# A nanobody against a Chloroflexota DUF4286 family protein

Target, a DUF4286 family protein from Chloroflexota: MAKWLLLVHTECTDPAREAEFNQWYDKTHLPDVLETPGFVRAIRYVNTDPEAVPGKFLAAYEIETEDIERTMATLRERLAKLKEAGRYSDLLVRVSWAVYREISSLTG

Starting nanobody (VHH): QVQLQESGGGLVQAGGSLRLSCAVSGIIFSDYAMYWYRQAPGKQRELVAIIGDMGGTGYADSAKGRFTISRDNTKNTVYLQMDNLKPEDTAVYYCNARFNRGDYWGQGTQVTVSS

This is the structural model for those sequences.
């Protein structure tokens, strides 16, 4: 099974409402994304130097799939429906996202 | 070729209003978060307002309650409505579009608020 990583760098539009943004991300958005077939784990990080690399927050998704193009197309369709259903925060800014294929690993 | 063109700046008396526009071409506008920044002489460029690709908004403390950012994805345009202007709002205002590797800036439009 091929393994992949989707990295989504994000920011909150209102620094005073960051706790609300993170609660929505953690309690609503991550579970919604993880329902996508092939998505197996999500981890969120805060960027300790957003001046060097844009995006104060990072969502990292581990994906296992034989067909990454179909998996990502399914995700995009699901995200569009989630937006229409009012399940997105008005605080979200997507700074960037990119998909990586795992080529090696080592467990320590 | 990506272009961001600001307009609507000018000279206005304190207490007055201006509406800035930024017309964008060369990108899929609906994917981009849009930003207004300003830079006064001798100062660092500062964020004024954000409108995300999802339509959510955020404002710097100096702008809250006075400025409103909006976007019209059918016209590929972002706006900044500025009300109750103060002399300290005098600056060059820049629009900025960001998504993935895209980080595009306009040339800026001057806003001058006289006392």
């Amino acid at each position: 099974m091929a393994k992949w990583l989707l990295l989504v760098h994000t920011e909150c539009t209102d620094p005073a409402r960051e706790a609300e943004f993170n609660q929505w991300y953690d309690k609503t958005h991550l579970p919604d994304v993880l329902e996508t077939p092939g998505f197996v784990r999500a981890i969120r990080y805060v960027n300790t130097d957003p001046e060097a690399v844009p995006g104060k927050f990072l969502a990292a998704y581990e994906i296992e799939t034989e067909d990454i193009e179909r998996t990502m197309a399914t995700l995009r369709e699901r995200l569009a429906k989630l937006k229409e259903a009012g399940r997105y925060s008005d605080l979200l800014v997507r700074v960037s996202w990119a998909v990586y294929r795992e080529i090696s690993s080592l467990t320590g | 070729q990506v272009q961001l063109q600001e307009s609507g700046g000018g000279l206005v008396q304190a207490g007055g209003s201006l509406r800035l526009s930024c017309a964008v071409s060369g990108i899929i506008f609906s994917d981009y978060a849009m930003y207004w920044y300003r830079q006064a002489p001798g100062k660092q460029r500062e964020l004024v307002a954000i409108i995300g690709d999802m339509g959510g908004t955020g404002y710097a403390d100096s702008a809250k309650g006075r400025f409103t950012i909006s976007r019209d994805n059918t016209k590929n345009t972002v706006y900044l409505q500025m009300d109750n202007l103060k002399p300290e709002d005098t600056a060059v205002y820049y629009c900025n579009a960001r998504f993935n590797r895209g980080d595009y800036w306009g040339q800026g439009t001057q806003v001058t608020v006289s006392s």

The site comprised the target's strand from Leu92 to Trp97, the loop residues Tyr88 to Asp90 and Thr13 to Pro15, and Lys83 on a helix. The nanobody met it with CDR2 and CDR3. Residues are numbered sequentially along each chain, without an antibody numbering scheme. All structures and binding effects described here were computed, and none was measured in a laboratory.

Each mutant was made from the running best, initially the starting nanobody, and compared with it.

## CDR2 and CDR3 along the strand and loops

I50K replaced a CDR2 isoleucine that only grazed the target's Thr13 and Val93. Predicted affinity was about the same, and the mutation was not kept. The lysine packed against Thr13 and the binder's Asp31 gained a salt bridge with the target's Arg94, while the binder's Thr57 lost its hydrogen bond to Thr13. These small gains and losses may have cancelled.

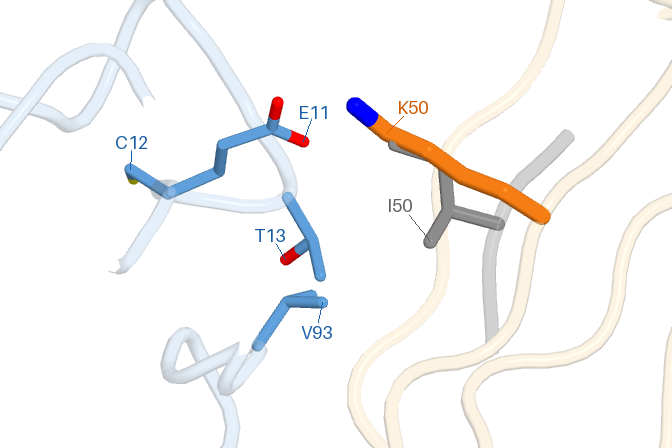
I50K is shown with the old side chain in gray, the new one in orange, and the target's Glu11, Cys12, Thr13 and Val93 in blue. Here and below, any dashes link polar atoms that lie close in one sampled model; a bond that most other predictions lack is treated as absent in the text.

In CDR3, N100K changed an asparagine that paired backbone to backbone with the target's Val95, packed against Ser96 and hydrogen-bonded to the backbone of Trp97. The mutant was predicted to bind more weakly and was dropped. It could not be placed reliably on the target, so its contacts are unknown. A likely cost was the loss of the side-chain amide, which is well suited to hydrogen bonding with an exposed strand edge.

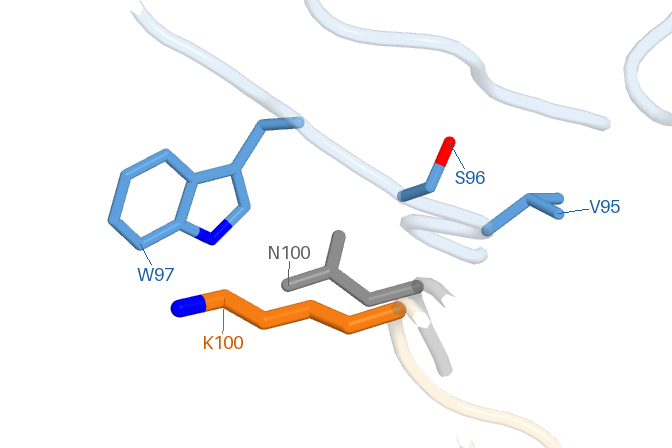
N100K is shown beside the target's Val95, Ser96 and Trp97.

G52N added a side chain to a CDR2 glycine that lay lightly against the target's Leu92 and Val93. Predicted affinity fell, and Gly52 stayed. The mutant's binding geometry was uncertain. Glycine lets a backbone approach another surface closely, and its slight contact here may have concealed a lack of room for anything larger.

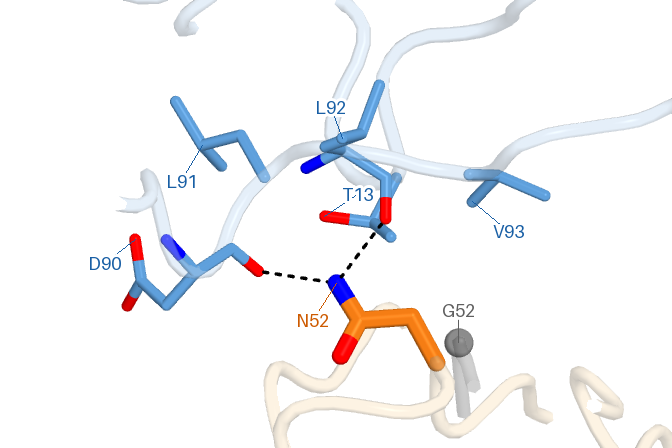
G52N is shown with the target's Thr13 and Asp90 to Val93.

The binder's Met54, also in CDR2, rested against the target's Lys83, Tyr88 and Leu92. With M54K, the nanobody was predicted to bind much more weakly, and the mutation was discarded. No dependable model of the complex emerged. Lysine is about as long and flexible as methionine, so its charge was the likelier problem: it would have entered a largely nonpolar patch, close to the target's own Lys83.

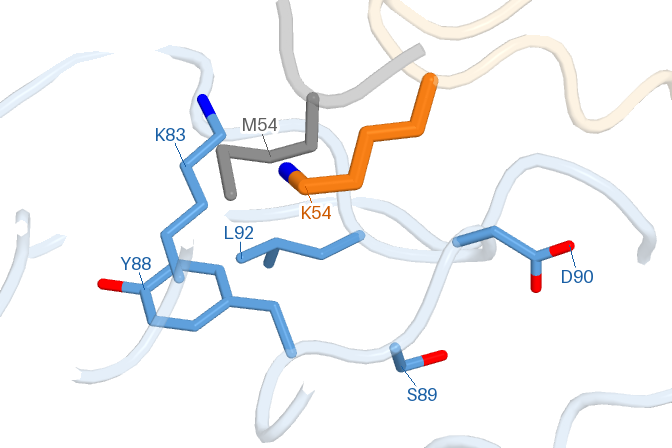
M54K is shown among the target's Lys83, Tyr88, Ser89, Asp90 and Leu92.

G56D altered another CDR2 glycine, in faint contact with the target's Thr13 and Asp90. Predicted affinity fell steeply, so the starting nanobody remained the running best. This mutant also lacked a trustworthy pose. Repulsion from Asp90 may have contributed, but any side chain could have crowded this spot or disturbed a loop shape that depended on glycine.

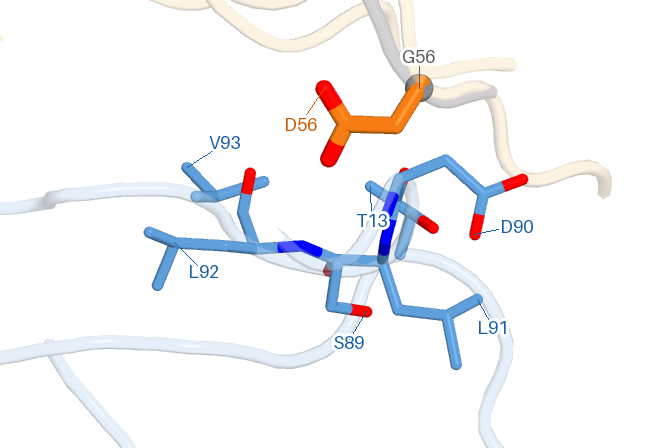
G56D, laid onto the earlier design's pose, is shown with the target's Thr13 and Ser89 to Val93.

Further along CDR2, G58S gave a hydroxyl side chain to a glycine that just reached the target's Thr13. Predicted affinity hardly moved, and the serine was not retained. Ser58 hydrogen-bonded to the backbone of Thr13 and the binder's Phe99 gained packing on the target's Val95, but the binder's Thr57 again lost its bond to Thr13. One polar contact seems largely to have substituted for another.

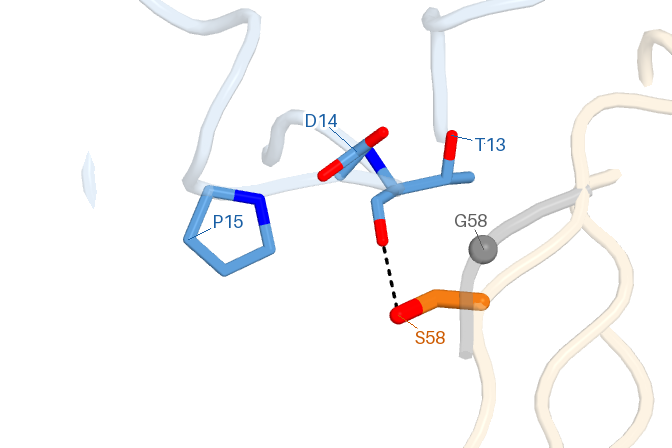
G58S is shown next to the target's Thr13, Asp14 and Pro15.

## Facing Arg94 and the Thr13 loop

D53Q exchanged a CDR2 aspartate, which formed a salt bridge with the target's Arg94, for a longer, neutral residue. The mutant was predicted to bind much more tightly and became the running best. Gln53 packed along Arg94 and hydrogen-bonded to its backbone. The binder's Met54 also gained packing on the target's Asp90, as did Phe99 on Arg94. Glutamine's extra length probably let it lie against the arginine, and a neutral amide costs less to draw out of water than a carboxylate.

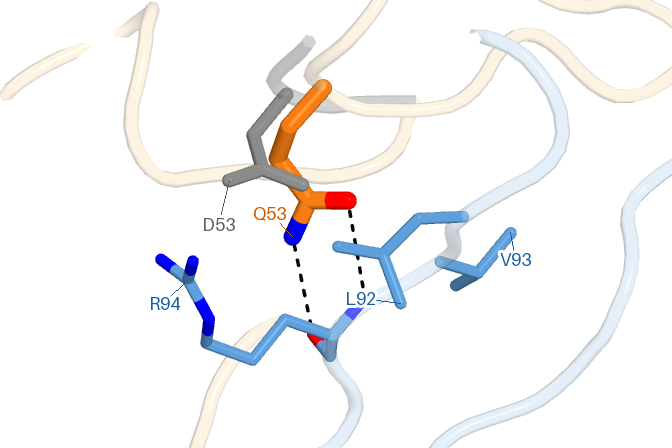
D53Q is shown with the target's Leu92, Val93 and Arg94.

On this new background, G58N changed the glycine that skimmed the target's Thr13. Predicted affinity rose, and the running best now carried D53Q+G58N. Asn58 both hydrogen-bonded to the backbone of Thr13 and packed against that residue. Serine had supplied the bond without the packing, so the fuller fit may explain the gain, although serine was tested before Gln53 was present.

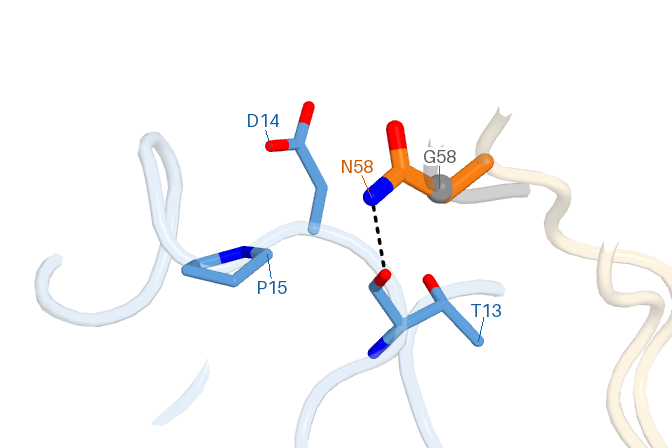
G58N is shown against the target's Thr13, Asp14 and Pro15.

N58H put an imidazole ring in place of that asparagine, with its packing and hydrogen bond at the target's Thr13. This mutant was predicted to bind more weakly, so Asn58 was kept. His58 preserved both interactions and also packed on the target's Asp14, but the binder's Met54 lost its packing on Asp90. The bulkier ring may have shifted CDR2, gaining contact with one target loop at the expense of the other.

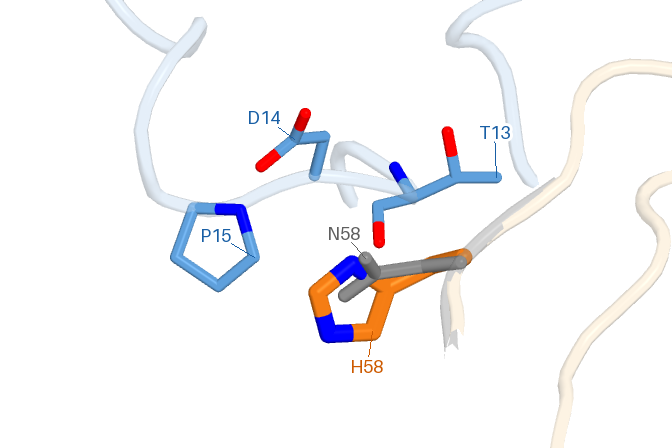
N58H is shown alongside the target's Thr13, Asp14 and Pro15.

## CDR2 from position 50 to 56

I50T shortened an isoleucine that, in the running best, only brushed the target's Val93. There was no appreciable change in predicted affinity, and Ile50 stayed. The threonine made no persistent contact with the target. Since a long, charged residue and a short, polar one were both tolerated, position 50 appeared to contribute little.

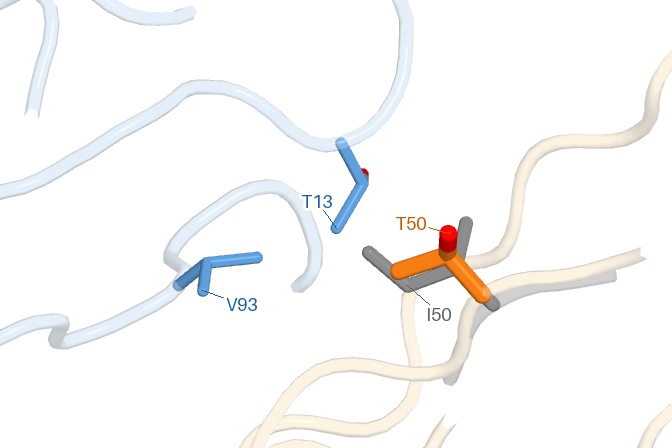
I50T is shown near the target's Thr13 and Val93.

In the running best, the binder's Gly56 formed a hydrogen bond between its own backbone and that of the target's Asp90. G56A added a single methyl group there. Predicted affinity dropped sharply, and the mutation was rejected. Ala56 packed against the target's Thr13, Asp90 and Leu91, but the backbone bond was gone. That a small, neutral side chain fared badly, as aspartate had, pointed to a need for glycine's compactness or backbone freedom.

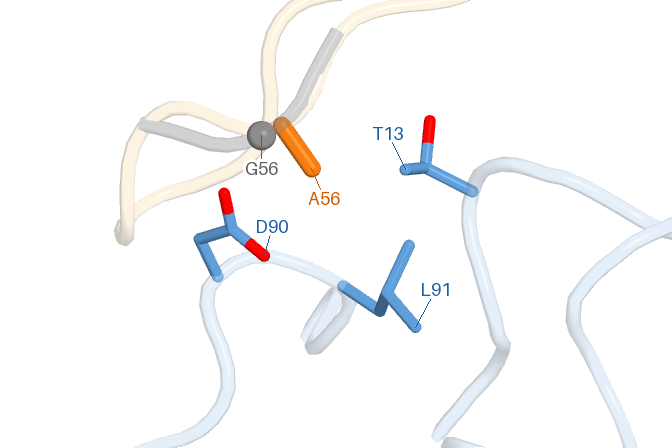
G56A is shown with the target's Thr13, Asp90 and Leu91.

G52Q placed a long amide side chain where the binder's glycine lightly touched the target's Thr13, Leu92 and Val93. The mutant was predicted to bind far more weakly and was set aside. Its position on the target could not be established with confidence. Together with the asparagine result, this suggested too little space at position 52, although neither mutant gave a structure reliable enough to show a clash.

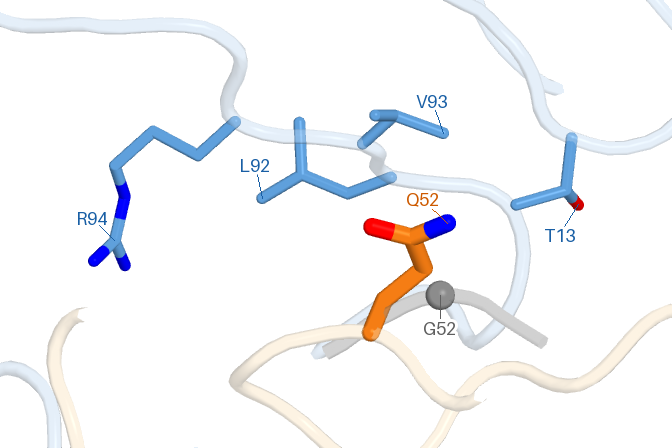
G52Q is shown with the target's Thr13, Leu92, Val93 and Arg94.

Q53D restored the original aspartate in place of the glutamine that packed on the target's Arg94 and bonded to its backbone. A large fall in predicted affinity followed, and Gln53 remained. Asp53 kept a hydrogen bond to that backbone and re-formed the salt bridge, and the binder's Asp31 also paired with Arg94. The backbone bond alone therefore could not account for glutamine's advantage. Its packing and neutrality were the likelier reasons, and the added charge pairs did not compensate for losing them.

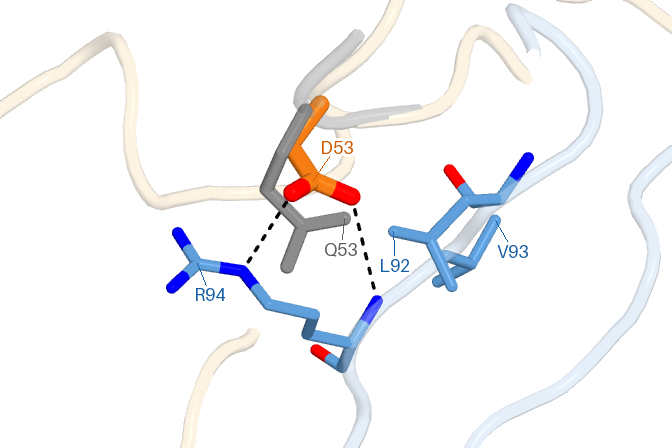
Q53D is shown beside the target's Leu92, Val93 and Arg94.

G56R introduced a long, positive side chain at the glycine whose backbone bonded to the target's Asp90. Much weaker binding was predicted, leaving the running best unchanged. Arg56 retained the backbone bond, formed a salt bridge with Asp90 and packed on Thr13, Asp90 and Leu91, but it also came close to the target's like-charged Arg17. That repulsion could not explain the aspartate and alanine results. Crowding or backbone strain on replacing glycine would fit all three.

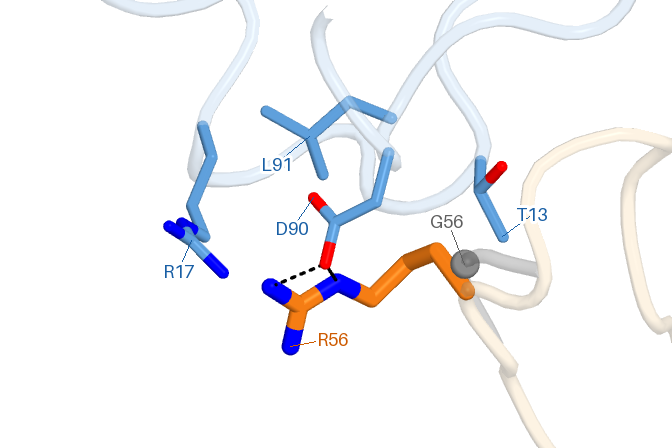
G56R is shown among the target's Thr13, Arg17, Asp90 and Leu91.

## The CDR3 strand pairing and the CDR2 turn

N100Q lengthened by one methylene the CDR3 asparagine that packed on the target's Ser96 and bonded to the backbones of Val95 and Trp97. The mutant was predicted to bind more tightly and took over as the running best. Gln100 kept those interactions and added packing on Trp97. Elsewhere, the binder's Met54 lost packing on the target's Leu92, and Phe99 lost it on Val95 and Ser96. Reaching the tryptophan while preserving the amide's hydrogen bond apparently outweighed those losses.

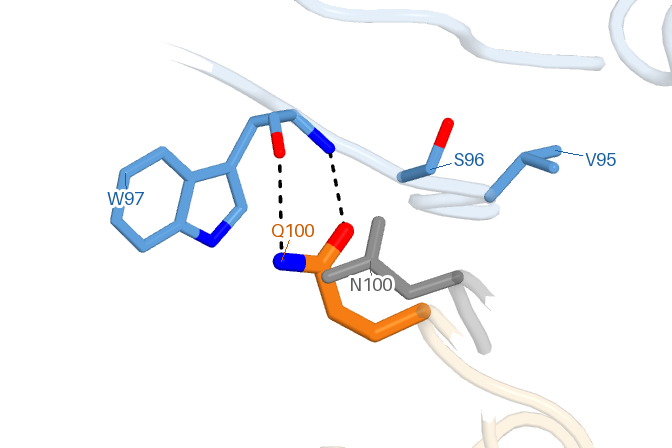
N100Q is shown along the target's Val95, Ser96 and Trp97.

Back in CDR2, G55K replaced a glycine in marginal contact with the target's Asp90. Predicted affinity was essentially unchanged, and the mutation was not carried forward. The lysine likewise made only glancing contact with Asp90 and formed no salt bridge. Its side chain probably pointed into solvent, which would explain why this glycine could be replaced when those at 52 and 56 could not.

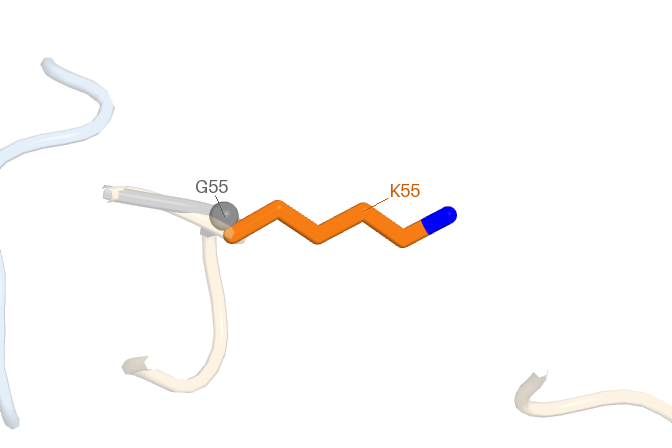
G55K is shown alone, with no target residue close enough to be drawn.

Q100K swapped an amine for the amide of the glutamine that paired with the target's Val95, packed on Ser96 and Trp97, and bonded to the Trp97 backbone. Predicted affinity declined, so Gln100 was retained. Lys100 kept the pairing and packing, and the binder's Met54 regained contact with the target's Leu92, but the hydrogen bond to Trp97 disappeared. Lysine had now fared worse than both asparagine and glutamine, suggesting that length helped only when the amide was preserved.

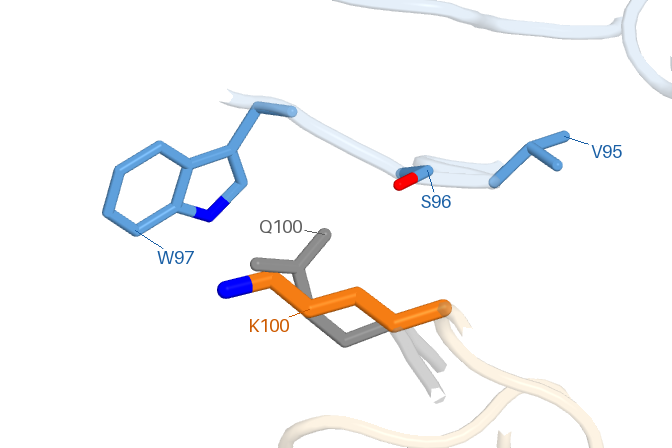
Q100K is shown with the target's Val95, Ser96 and Trp97.

## The interface as a whole

The best design overall was D53Q+G58N+N100Q: QVQLQESGGGLVQAGGSLRLSCAVSGIIFSDYAMYWYRQAPGKQRELVAIIGQMGGTNYADSAKGRFTISRDNTKNTVYLQMDNLKPEDTAVYYCNARFQRGDYWGQGTQVTVSS

It was predicted to bind much more tightly than the starting nanobody, and its interface was modelled with confidence. CDR2 spanned the target's two loops and reached Arg94, while CDR3 lay along the strand from Arg94 to Trp97.

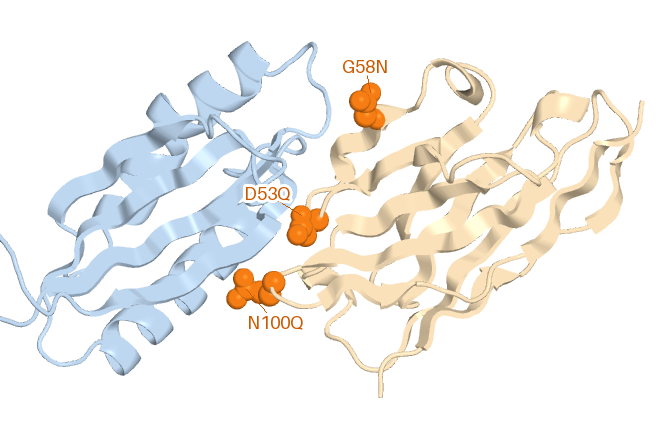
The whole final complex is shown with the target in pale blue, the binder in pale orange, and the side chains that differ from the start as orange spheres.

The predictions favored neutral amides that both hydrogen-bonded to the target's backbone and packed against it. On the binder, these were Gln53 at the target's Arg94, Asn58 at Thr13 and Asp14, and Gln100 along Val95 to Trp97. Size mattered as well: glutamine was preferred to the shorter residues at 53 and 100, while histidine appeared too bulky at 58.

The rest of the modelled interface rested on the binder's nonpolar Met54, against the target's Lys83, Tyr88 and Asp90, and its aromatic Phe99, against Arg94 and Trp97. Phe99 was never mutated, so its importance was inferred from contacts alone. Glycine was favored at 52 and at 56, where the backbone bonded to Asp90. Positions 50 and 55 tolerated the changes tried but offered no predicted gain.

The predictions argued against adding side chains at 52 or 56, placing lysine at 54 or 100, and using aspartate at 53. Although the target's Arg94 and Asp90 both accepted salt bridges, no mutant that added one raised predicted affinity, and close-fitting, uncharged side chains were the preferred partners for this site.